Side-chain replacements in a minibinder against a putative acetyltransferase

The target was a putative acetyltransferase from Actinomycetes.

Target sequence: MSDNDAAGDGIEIREVAVDSAEAAALLRTYFDDVAGRYYGRPAAEAELDEAMAADPSDAFSPPHGAFLMARRGDEPVGCVGLAPLSEGVLELGRMFVLPAVRGRGLGTRLLNAAEEIARGRGAPAIRLNTRHDLVEARALYRANGYGEIPAYTDGPYAEVFFEKRLR

Starting binder sequence: ESIFQRAIKELEKIFREAGIKNEEAVRKHAIFVVFPFLGGPPTPEQLELKKKLFEKYGIKYEEVGNKIIASEEEFEKFLEKLLQ

Backbone model:
């Protein structure tokens, strides 16, 4: 039984190949959304191509990672990925919900589905980082049992780091 | 290998020589210079590093909040000078 009909909104969540055409198209929408919010205008197509190449999604692949897609009928409307981090810990990334379907609990549903995959693989924990200024994202993770932890990566960004132990 | 990929490699070298020791961090700092939208708000230190690089190469830019914005023409000039 998939988790897809629990909310009764016709949205189903399934694991898909991250390199499939439909996953690639949704990920391009994700990158365009992020770029558009930064620039206040669309990024050039060539810039998106190169950005996606610089930040590849291939780690969200079996057997060590996963990529989940939410669909309304045949329309992809959201996604989340799991990538290997260390000692069996999985890192959550590529959490994205199309604007038109936000505010319906889809983020929680995607997170729950990712956690089920992680538990099935015996992962001891899921970790992630998110922008410190994304109040809704931080609230989502806190509401779902994630606790703030010290940074586990260095980098140029002001970020908050979270962990949920699964065992 | 694209001009962007070559720029990221050169920037990684620059940041390594500047003392950033974690290789994942080196890459993220280089990516921020080229594709700043891929992450969240930069630290104040990262903003200063990027401004110093642009100023070193005579690149015109605007600082708007925590963003450093150069025109496409100016950014192309940056890439050319970085890789000459």
């Amino acid at each position: 039984m998939s988790d897809n009909d629990a909310a009764g909104d016709g949205i189903e969540i399934r694991e898909v190949a991250v390199d499939s055409a439909e996953a690639a198209a949704l990920l391009r929408t994700y990158f365009d959304d992020v770029a558009g919010r930064y620039y206040g205008r669309p990024a050039a197509e060539a810039e998106l191509d190169e950005a996606m190449a610089a930040d590849p999604s291939d780690a969200f692949s079996p057997p060590h990672g996963a990529f989940l897609m939410a669909r309304r009928g045949d329309e992809p409307v959201g996604c989340v990925g799991l990538a290997p981090l260390s000692e069996g810990v999985l890192e959550l990334g590529r959490m994205f919900v199309l604007p038109a379907v936000r505010g319906r609990g889809l983020g929680t549903r995607l997170l729950n589905a990712a956690e089920e995959i992680a538990r099935g693989r015996g992962a001891p924990a899921i970790r992630l980082n998110t922008r410190h200024d994304l109040v809704e994202a931080r609230a989502l993770y806190r509401a779902n049992g994630y606790g703030e932890i010290p940074a586990y990566t260095d980098g140029p960004y002001a970020e908050v780091f979270f962990e949920k132990r699964l065992r | 290998e694209s001009i962007f990929q070559r720029a990221i490699k050169e920037l990684e070298k620059i940041f390594r020589e500047a003392g950033i020791k974690n290789e994942e961090a080196v890459r993220k700092h280089a990516i921020f210079v080229v594709f700043p939208f891929l992450g969240g708000p930069p630290t104040p230190e990262q903003l200063e590093l990027k401004k110093k690089l642009f100023e070193k190469y005579g690149i015109k830019y605007e600082e708007v909040g925590n963003k450093i914005i150069a025109s496409e023409e100016e950014f192309e000039k940056f890439l050319e000078k970085l890789l000459q």

Every structure and outcome here was computed, with each variant judged by how its predicted interface scored and none by experiment.

The first variant made two replacements in the binder, Lys28Met and Leu38Ala. Lys28, in helix 2, only grazed target Thr153, Asp154 and Pro156, while the loop residue Leu38 rested against target Phe31 and Ala51. The variant scored far below the starting design, which remained the parent sequence. No reliable bound arrangement emerged. Shortening the leucine probably removed useful hydrophobic contact, although its effect could not be separated from that of Lys28Met.

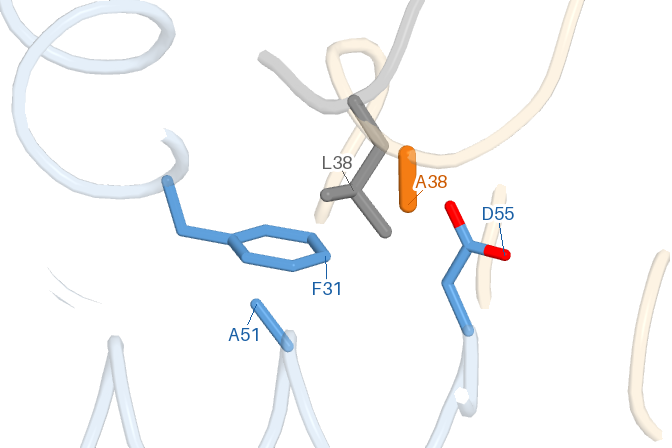
Leu38Ala is shown near target Phe31, Ala51 and Asp55, with the old side chain gray, the new one orange and target residues blue. Dashes in these pictures mark polar contacts in a single prediction; a bond that most other predictions lack is treated as absent in the text.

Phe35Tyr and Gly39Val both altered the binder loop after helix 2. Phe35 lay along a target helix, touching Glu47, Glu50, Ala51 and Ala54, whereas Gly39 hardly reached target Arg131 and Tyr157. Predicted affinity fell sharply, and the pair was dropped. The binder could not be placed with confidence. A hydroxyl on ring 35 may have been hard to accommodate against the helix, but either replacement could have contributed.

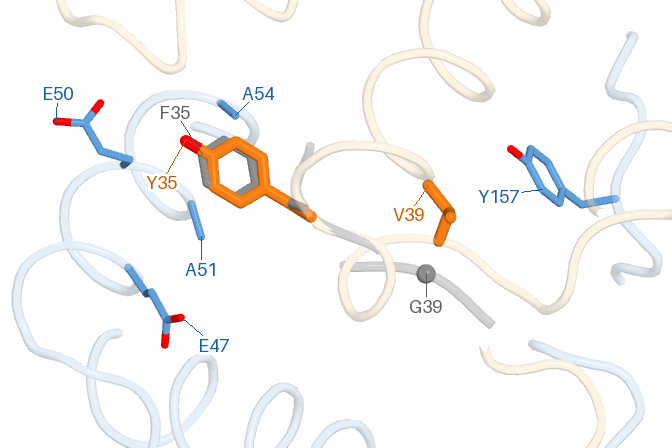
Phe35Tyr and Gly39Val are shown with target Glu47, Glu50, Ala51, Ala54 and Tyr157.

Next came Phe32Met in binder helix 2 and Gln46His in helix 3. Both original residues touched target Pro156, and Phe32 also met target Tyr157. The variant scored about level with the parent sequence and was not adopted. The new side chains kept the same partners, suggesting some tolerance along this target loop. Elsewhere, binder Lys28 gained a salt bridge to target Glu159, while binder Pro41 lost a backbone hydrogen bond to target Ala158.

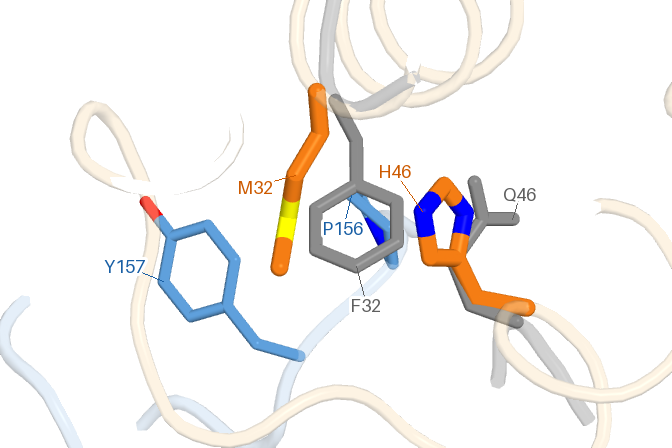
Phe32Met and Gln46His appear beside target Pro156 and Tyr157.

Phe32Tyr, made alone, added a hydroxyl to the binder ring that lay against target Pro156 and Tyr157. This replacement was expected to enhance affinity, and it entered the parent sequence. Tyr32 kept both contacts, and binder Leu38 now also reached target Asp55. A ring with a polar tip may have suited this loop surface, but no new hydrogen bond appeared, and the contacts did not clearly explain the gain.

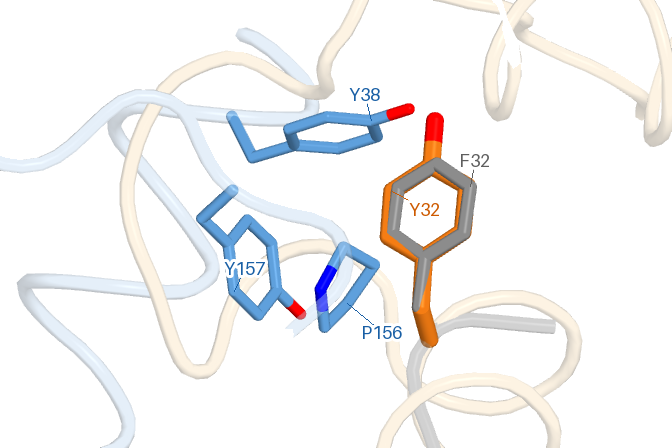
Phe32Tyr is drawn with target Tyr38, Pro156 and Tyr157.

Pro36Leu replaced a binder loop residue that sat against target Tyr38. By the score, the variant was far inferior to the parent sequence, so proline stayed. The prediction gave no dependable complex. Because proline restricts backbone rotation, it plausibly held its neighbors Phe35 and Phe37 in position, and leucine may also have been too bulky there.

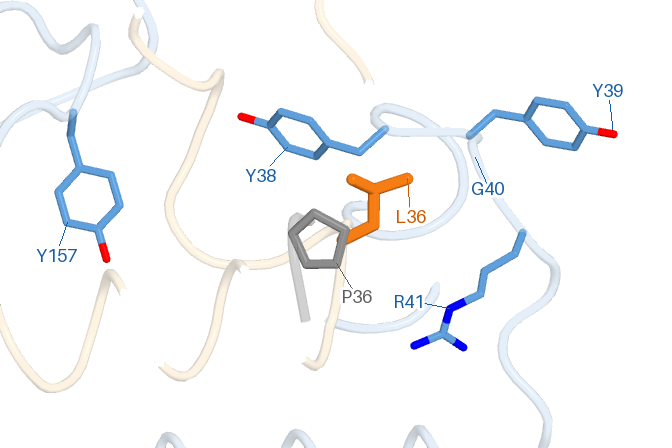
Pro36Leu is shown near target Tyr38, Tyr39, Gly40, Arg41 and Tyr157.

Another variant combined Val34Ala in binder helix 2 with Ile69Phe in strand 2. Val34 had no consistent target contact, and Ile69 touched target Tyr38. Predicted affinity fell, and neither replacement was kept. Phe69 leaned on target Tyr39 instead, and the backbone of binder Tyr32 gained a hydrogen bond to target Tyr157. The larger ring may have fitted less well, or alanine may have weakened the binder's internal packing.

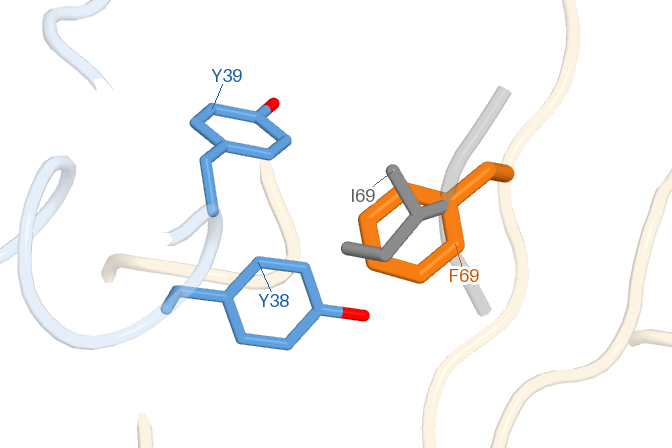
Ile69Phe appears with target Tyr38 and Tyr39.

Pro42Met put a long, flexible side chain at a binder loop position that had only brushed target Pro156, Tyr157 and Ala158. Predicted affinity was essentially unchanged, and the parent sequence stood. Met42 settled against target Tyr157, and binder Glu72 formed a salt bridge with target Arg41. These added contacts brought no net benefit, perhaps because the loop also lost rigidity.

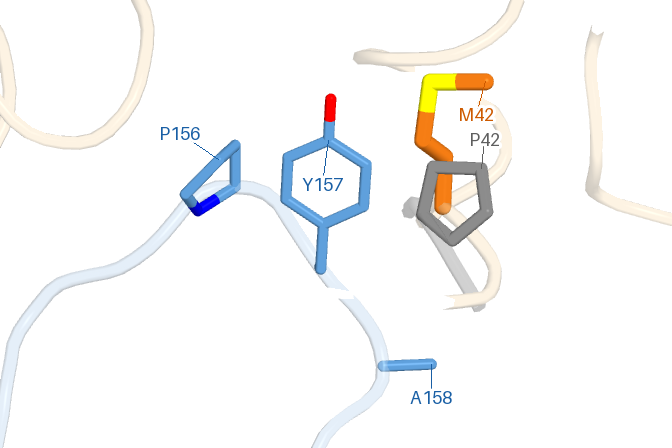
Pro42Met is drawn beside target Pro156, Tyr157 and Ala158.

Gly39Val was then paired with Lys50Arg. Binder Gly39 made only glancing contact with target Arg131 and Tyr157, and Lys50, in helix 3, had no lasting partner on the target. The variant scored above the parent sequence and took its place. Val39 pressed against target Tyr157, with its backbone hydrogen-bonded to target Arg131, while Arg50 just reached target Tyr38. Binder Lys28 and His29 also engaged Tyr157, the latter with a hydrogen bond. Closer enclosure of that ring was a plausible cause, though neither replacement was tested alone. Since valine was acceptable here, Phe35Tyr became the likelier culprit in the second variant.

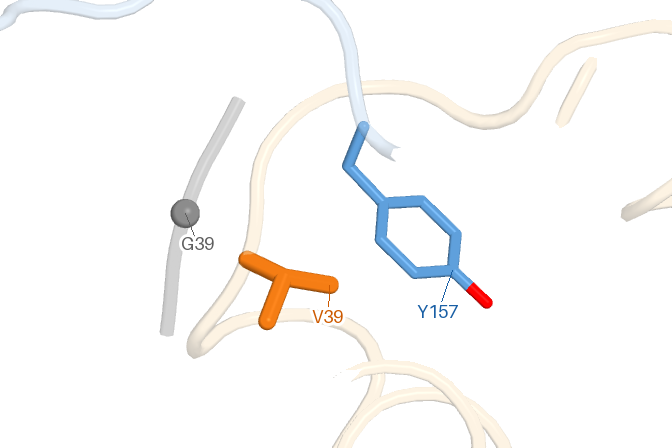
Gly39Val is shown next to target Tyr157.

Glu24Ile and Glu72Leu exchanged two acidic binder residues for hydrophobic ones. Glu24, in helix 2, touched target Thr153, and Glu72, in helix 4, skimmed target Ala44. The pair was expected to reduce affinity greatly and was discarded. No convincing binding mode was found. Such modest original contacts did not account for the loss, although these positions may have been exposed to water and better served by polar groups.

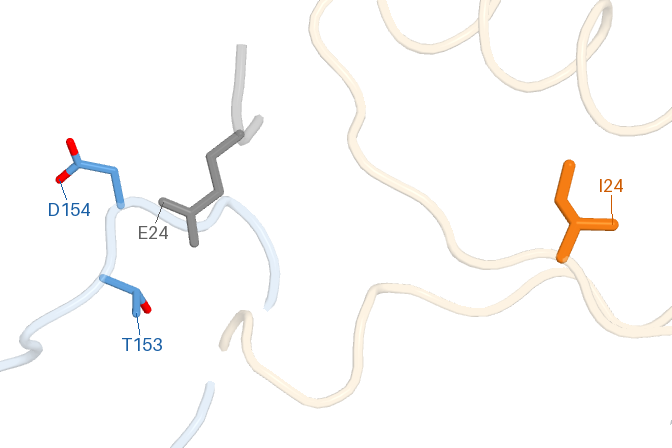
Glu24Ile is shown near target Thr153 and Asp154, with the variant laid onto the earlier design's pose.

The next replacements were Phe37Tyr in the binder loop and Ile68Leu in strand 2. Phe37 nestled among target Val34, Ala35, Tyr38, Tyr39, Glu47 and Ala51, while the backbone of Ile68 hydrogen-bonded to target Tyr38. Predicted affinity rose, and both joined the parent sequence. Tyr37 kept the ring's contacts and added a hydrogen bond to target Glu47, and Leu68 preserved the backbone bond. Binder Gln5 and Arg50 gained hydrogen bonds to target Glu50 and Tyr38, respectively. Tyrosine seemed well matched to a hydrophobic pocket that included a carboxylate, although Leu68 may have shared in the effect.

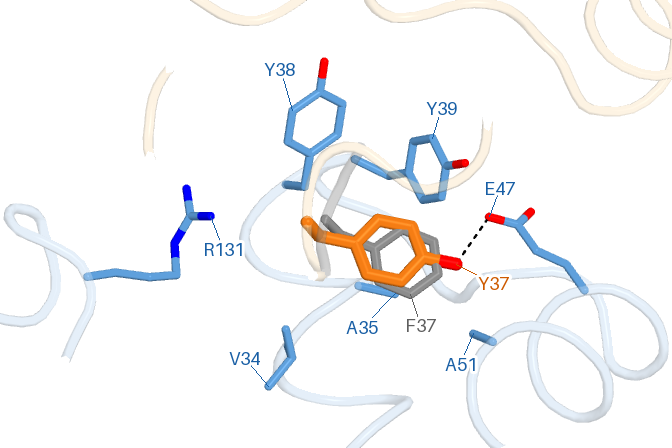
Phe37Tyr is drawn among target Val34, Ala35, Tyr38, Tyr39, Glu47 and Ala51.

His29Ile was tried with Leu68Tyr. His29, in binder helix 2, touched target Pro156 and Tyr157 and hydrogen-bonded to the latter, and Leu68 made the backbone bond to target Tyr38. This variant scored far below the parent sequence and was set aside. Ile29 retained only Pro156, and Tyr68 scarcely met Tyr38. Binder Tyr32 also lost target Tyr157, while binder Arg27 and Val39 lost hydrogen bonds, suggesting that the disturbance had spread across the interface.

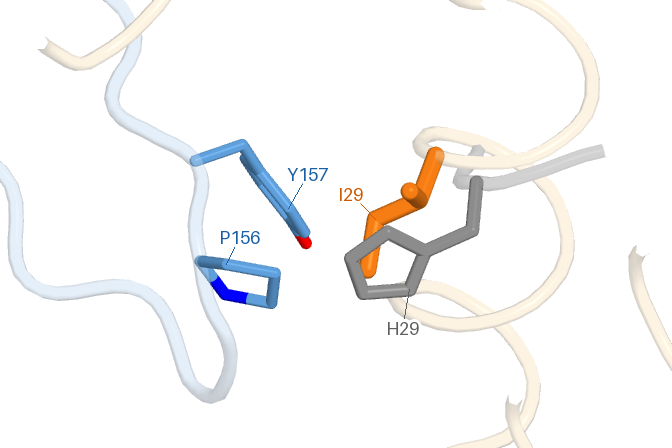
His29Ile appears beside target Pro156 and Tyr157.

Leu68Ala and Glu72Lys followed. Binder Leu68 held target Tyr38 through its backbone, and Glu72 by now lay against target Ala44 and hydrogen-bonded to that residue's backbone. Predicted affinity fell steeply, leaving the parent sequence as it was. Both hydrogen bonds disappeared, and Lys72 made only faint contact with target Arg41 and Ala44. Lysine cannot accept a hydrogen bond as glutamate does and may have been repelled by Arg41, while the small alanine may have supported the strand less well.

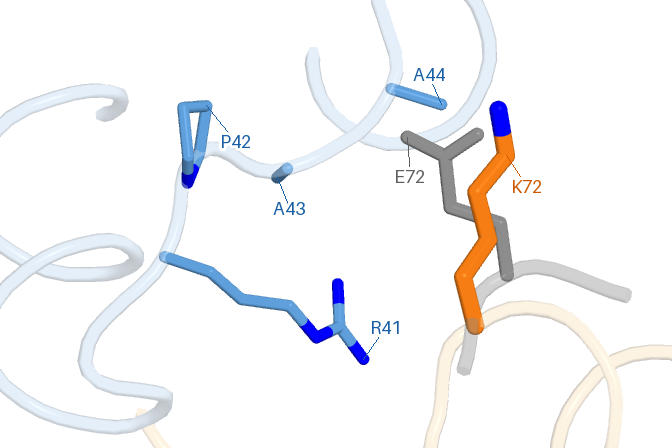
Glu72Lys is shown with target Arg41, Pro42, Ala43 and Ala44.

Ser2Gly and Phe4Leu changed the binder's amino-terminal end. Ser2 hydrogen-bonded to target Glu50, and Phe4, in helix 1, lay over target Glu47 and Glu50. The variant was inferior by the score and was not carried forward. Gly2 nearly lost contact, and Leu4 kept only Glu50. New backbone hydrogen bonds from binder residues 3 to 5 to Glu50 apparently did not make up for the lost side-chain interactions.

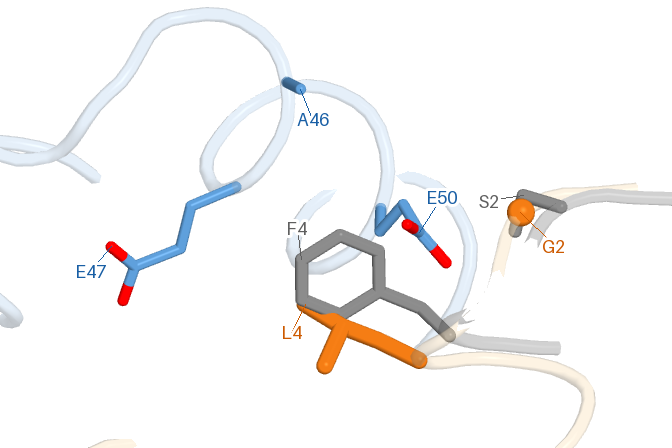
Phe4Leu and Ser2Gly are drawn with target Ala46, Glu47 and Glu50.

Lys28Gln was combined with Phe35Tyr. Binder Lys28 now hydrogen-bonded to target Thr153 and the backbone of Asp154 and touched Tyr157, while Phe35 still covered target Glu47, Glu50, Ala51 and Ala54. The pair was expected to reduce affinity severely, and the parent sequence was retained. No trustworthy complex was predicted. Both variants carrying Tyr35 had ended this way, which suggested that the hydroxyl was unwelcome, though neither isolated it.

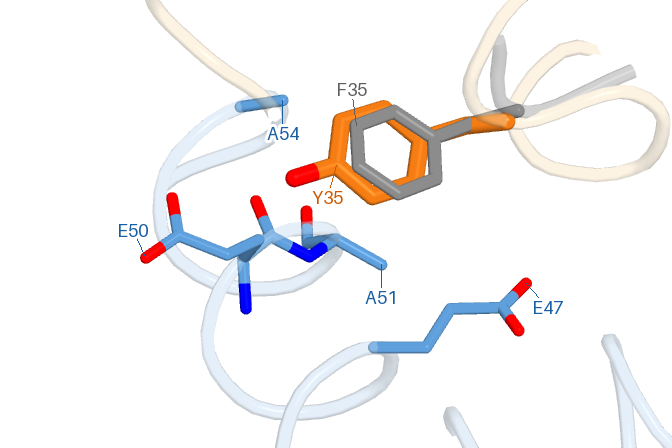
Phe35Tyr is shown against target Glu47, Glu50, Ala51 and Ala54, with the variant superimposed on the earlier design's pose.

Tyr37Phe and Lys67Glu removed a hydroxyl from the binder loop and reversed a charge in strand 2. Tyr37 filled its pocket and hydrogen-bonded to target Glu47, and Lys67 touched target Tyr38 and bonded to the backbone of target Arg37. The variant scored far below the parent sequence and was rejected. Phe37 stayed in the pocket but lost Glu47, and Glu67 hydrogen-bonded to Tyr38 instead of Arg37. Binder His29 also let go of target Tyr157. Each replacement removed a hydrogen-bond donor, so both may have contributed.

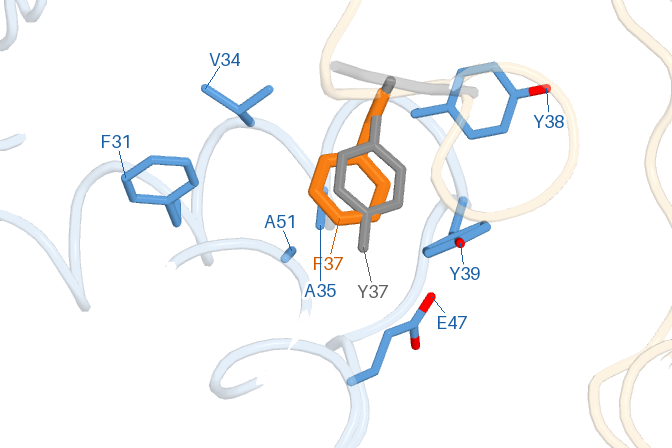
Tyr37Phe appears among target Phe31, Val34, Ala35, Tyr38, Tyr39, Glu47 and Ala51.

The best design overall carried Phe32Tyr, Phe37Tyr, Gly39Val, Lys50Arg and Ile68Leu. It scored far above the starting design, and its interface was predicted with confidence.

Final binder sequence: ESIFQRAIKELEKIFREAGIKNEEAVRKHAIYVVFPYLVGPPTPEQLELRKKLFEKYGIKYEEVGNKLIASEEEFEKFLEKLLQ

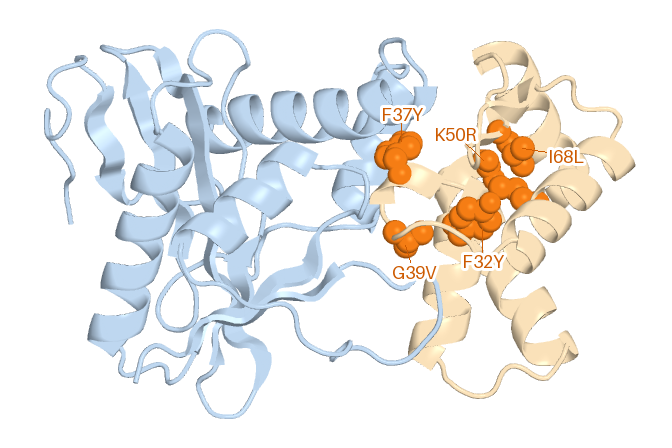
The whole final complex is shown with the target pale blue, the binder pale orange and side chains that differ from the start as orange spheres.

The predictions favored a largely hydrophobic binder loop laid against the target's helices: phenylalanine at 35, proline at 36, leucine at 38, and at 37 a tyrosine able both to fill the pocket and to reach target Glu47. Around target Tyr157, they favored a mix of packing and hydrogen bonding from binder Lys28, His29, Tyr32 and Val39.

Beyond these patches, the preferred design met target Glu50 with binder Ser2 and Phe4, target Arg37 and Tyr38 with binder Lys67 and Arg50, and target Ala44 with an acidic residue at 72, while keeping branched aliphatic side chains at 68 and 69. The predictions argued against a hydroxyl at binder position 35, leucine at 36, alanine at 38, a very small or aromatic residue at 68, charge reversal at 67 or 72, and hydrophobic replacements at 24, 29 and 72. Only the preferences at 32 and 36 rested on single replacements, and the others were inferred from pairs.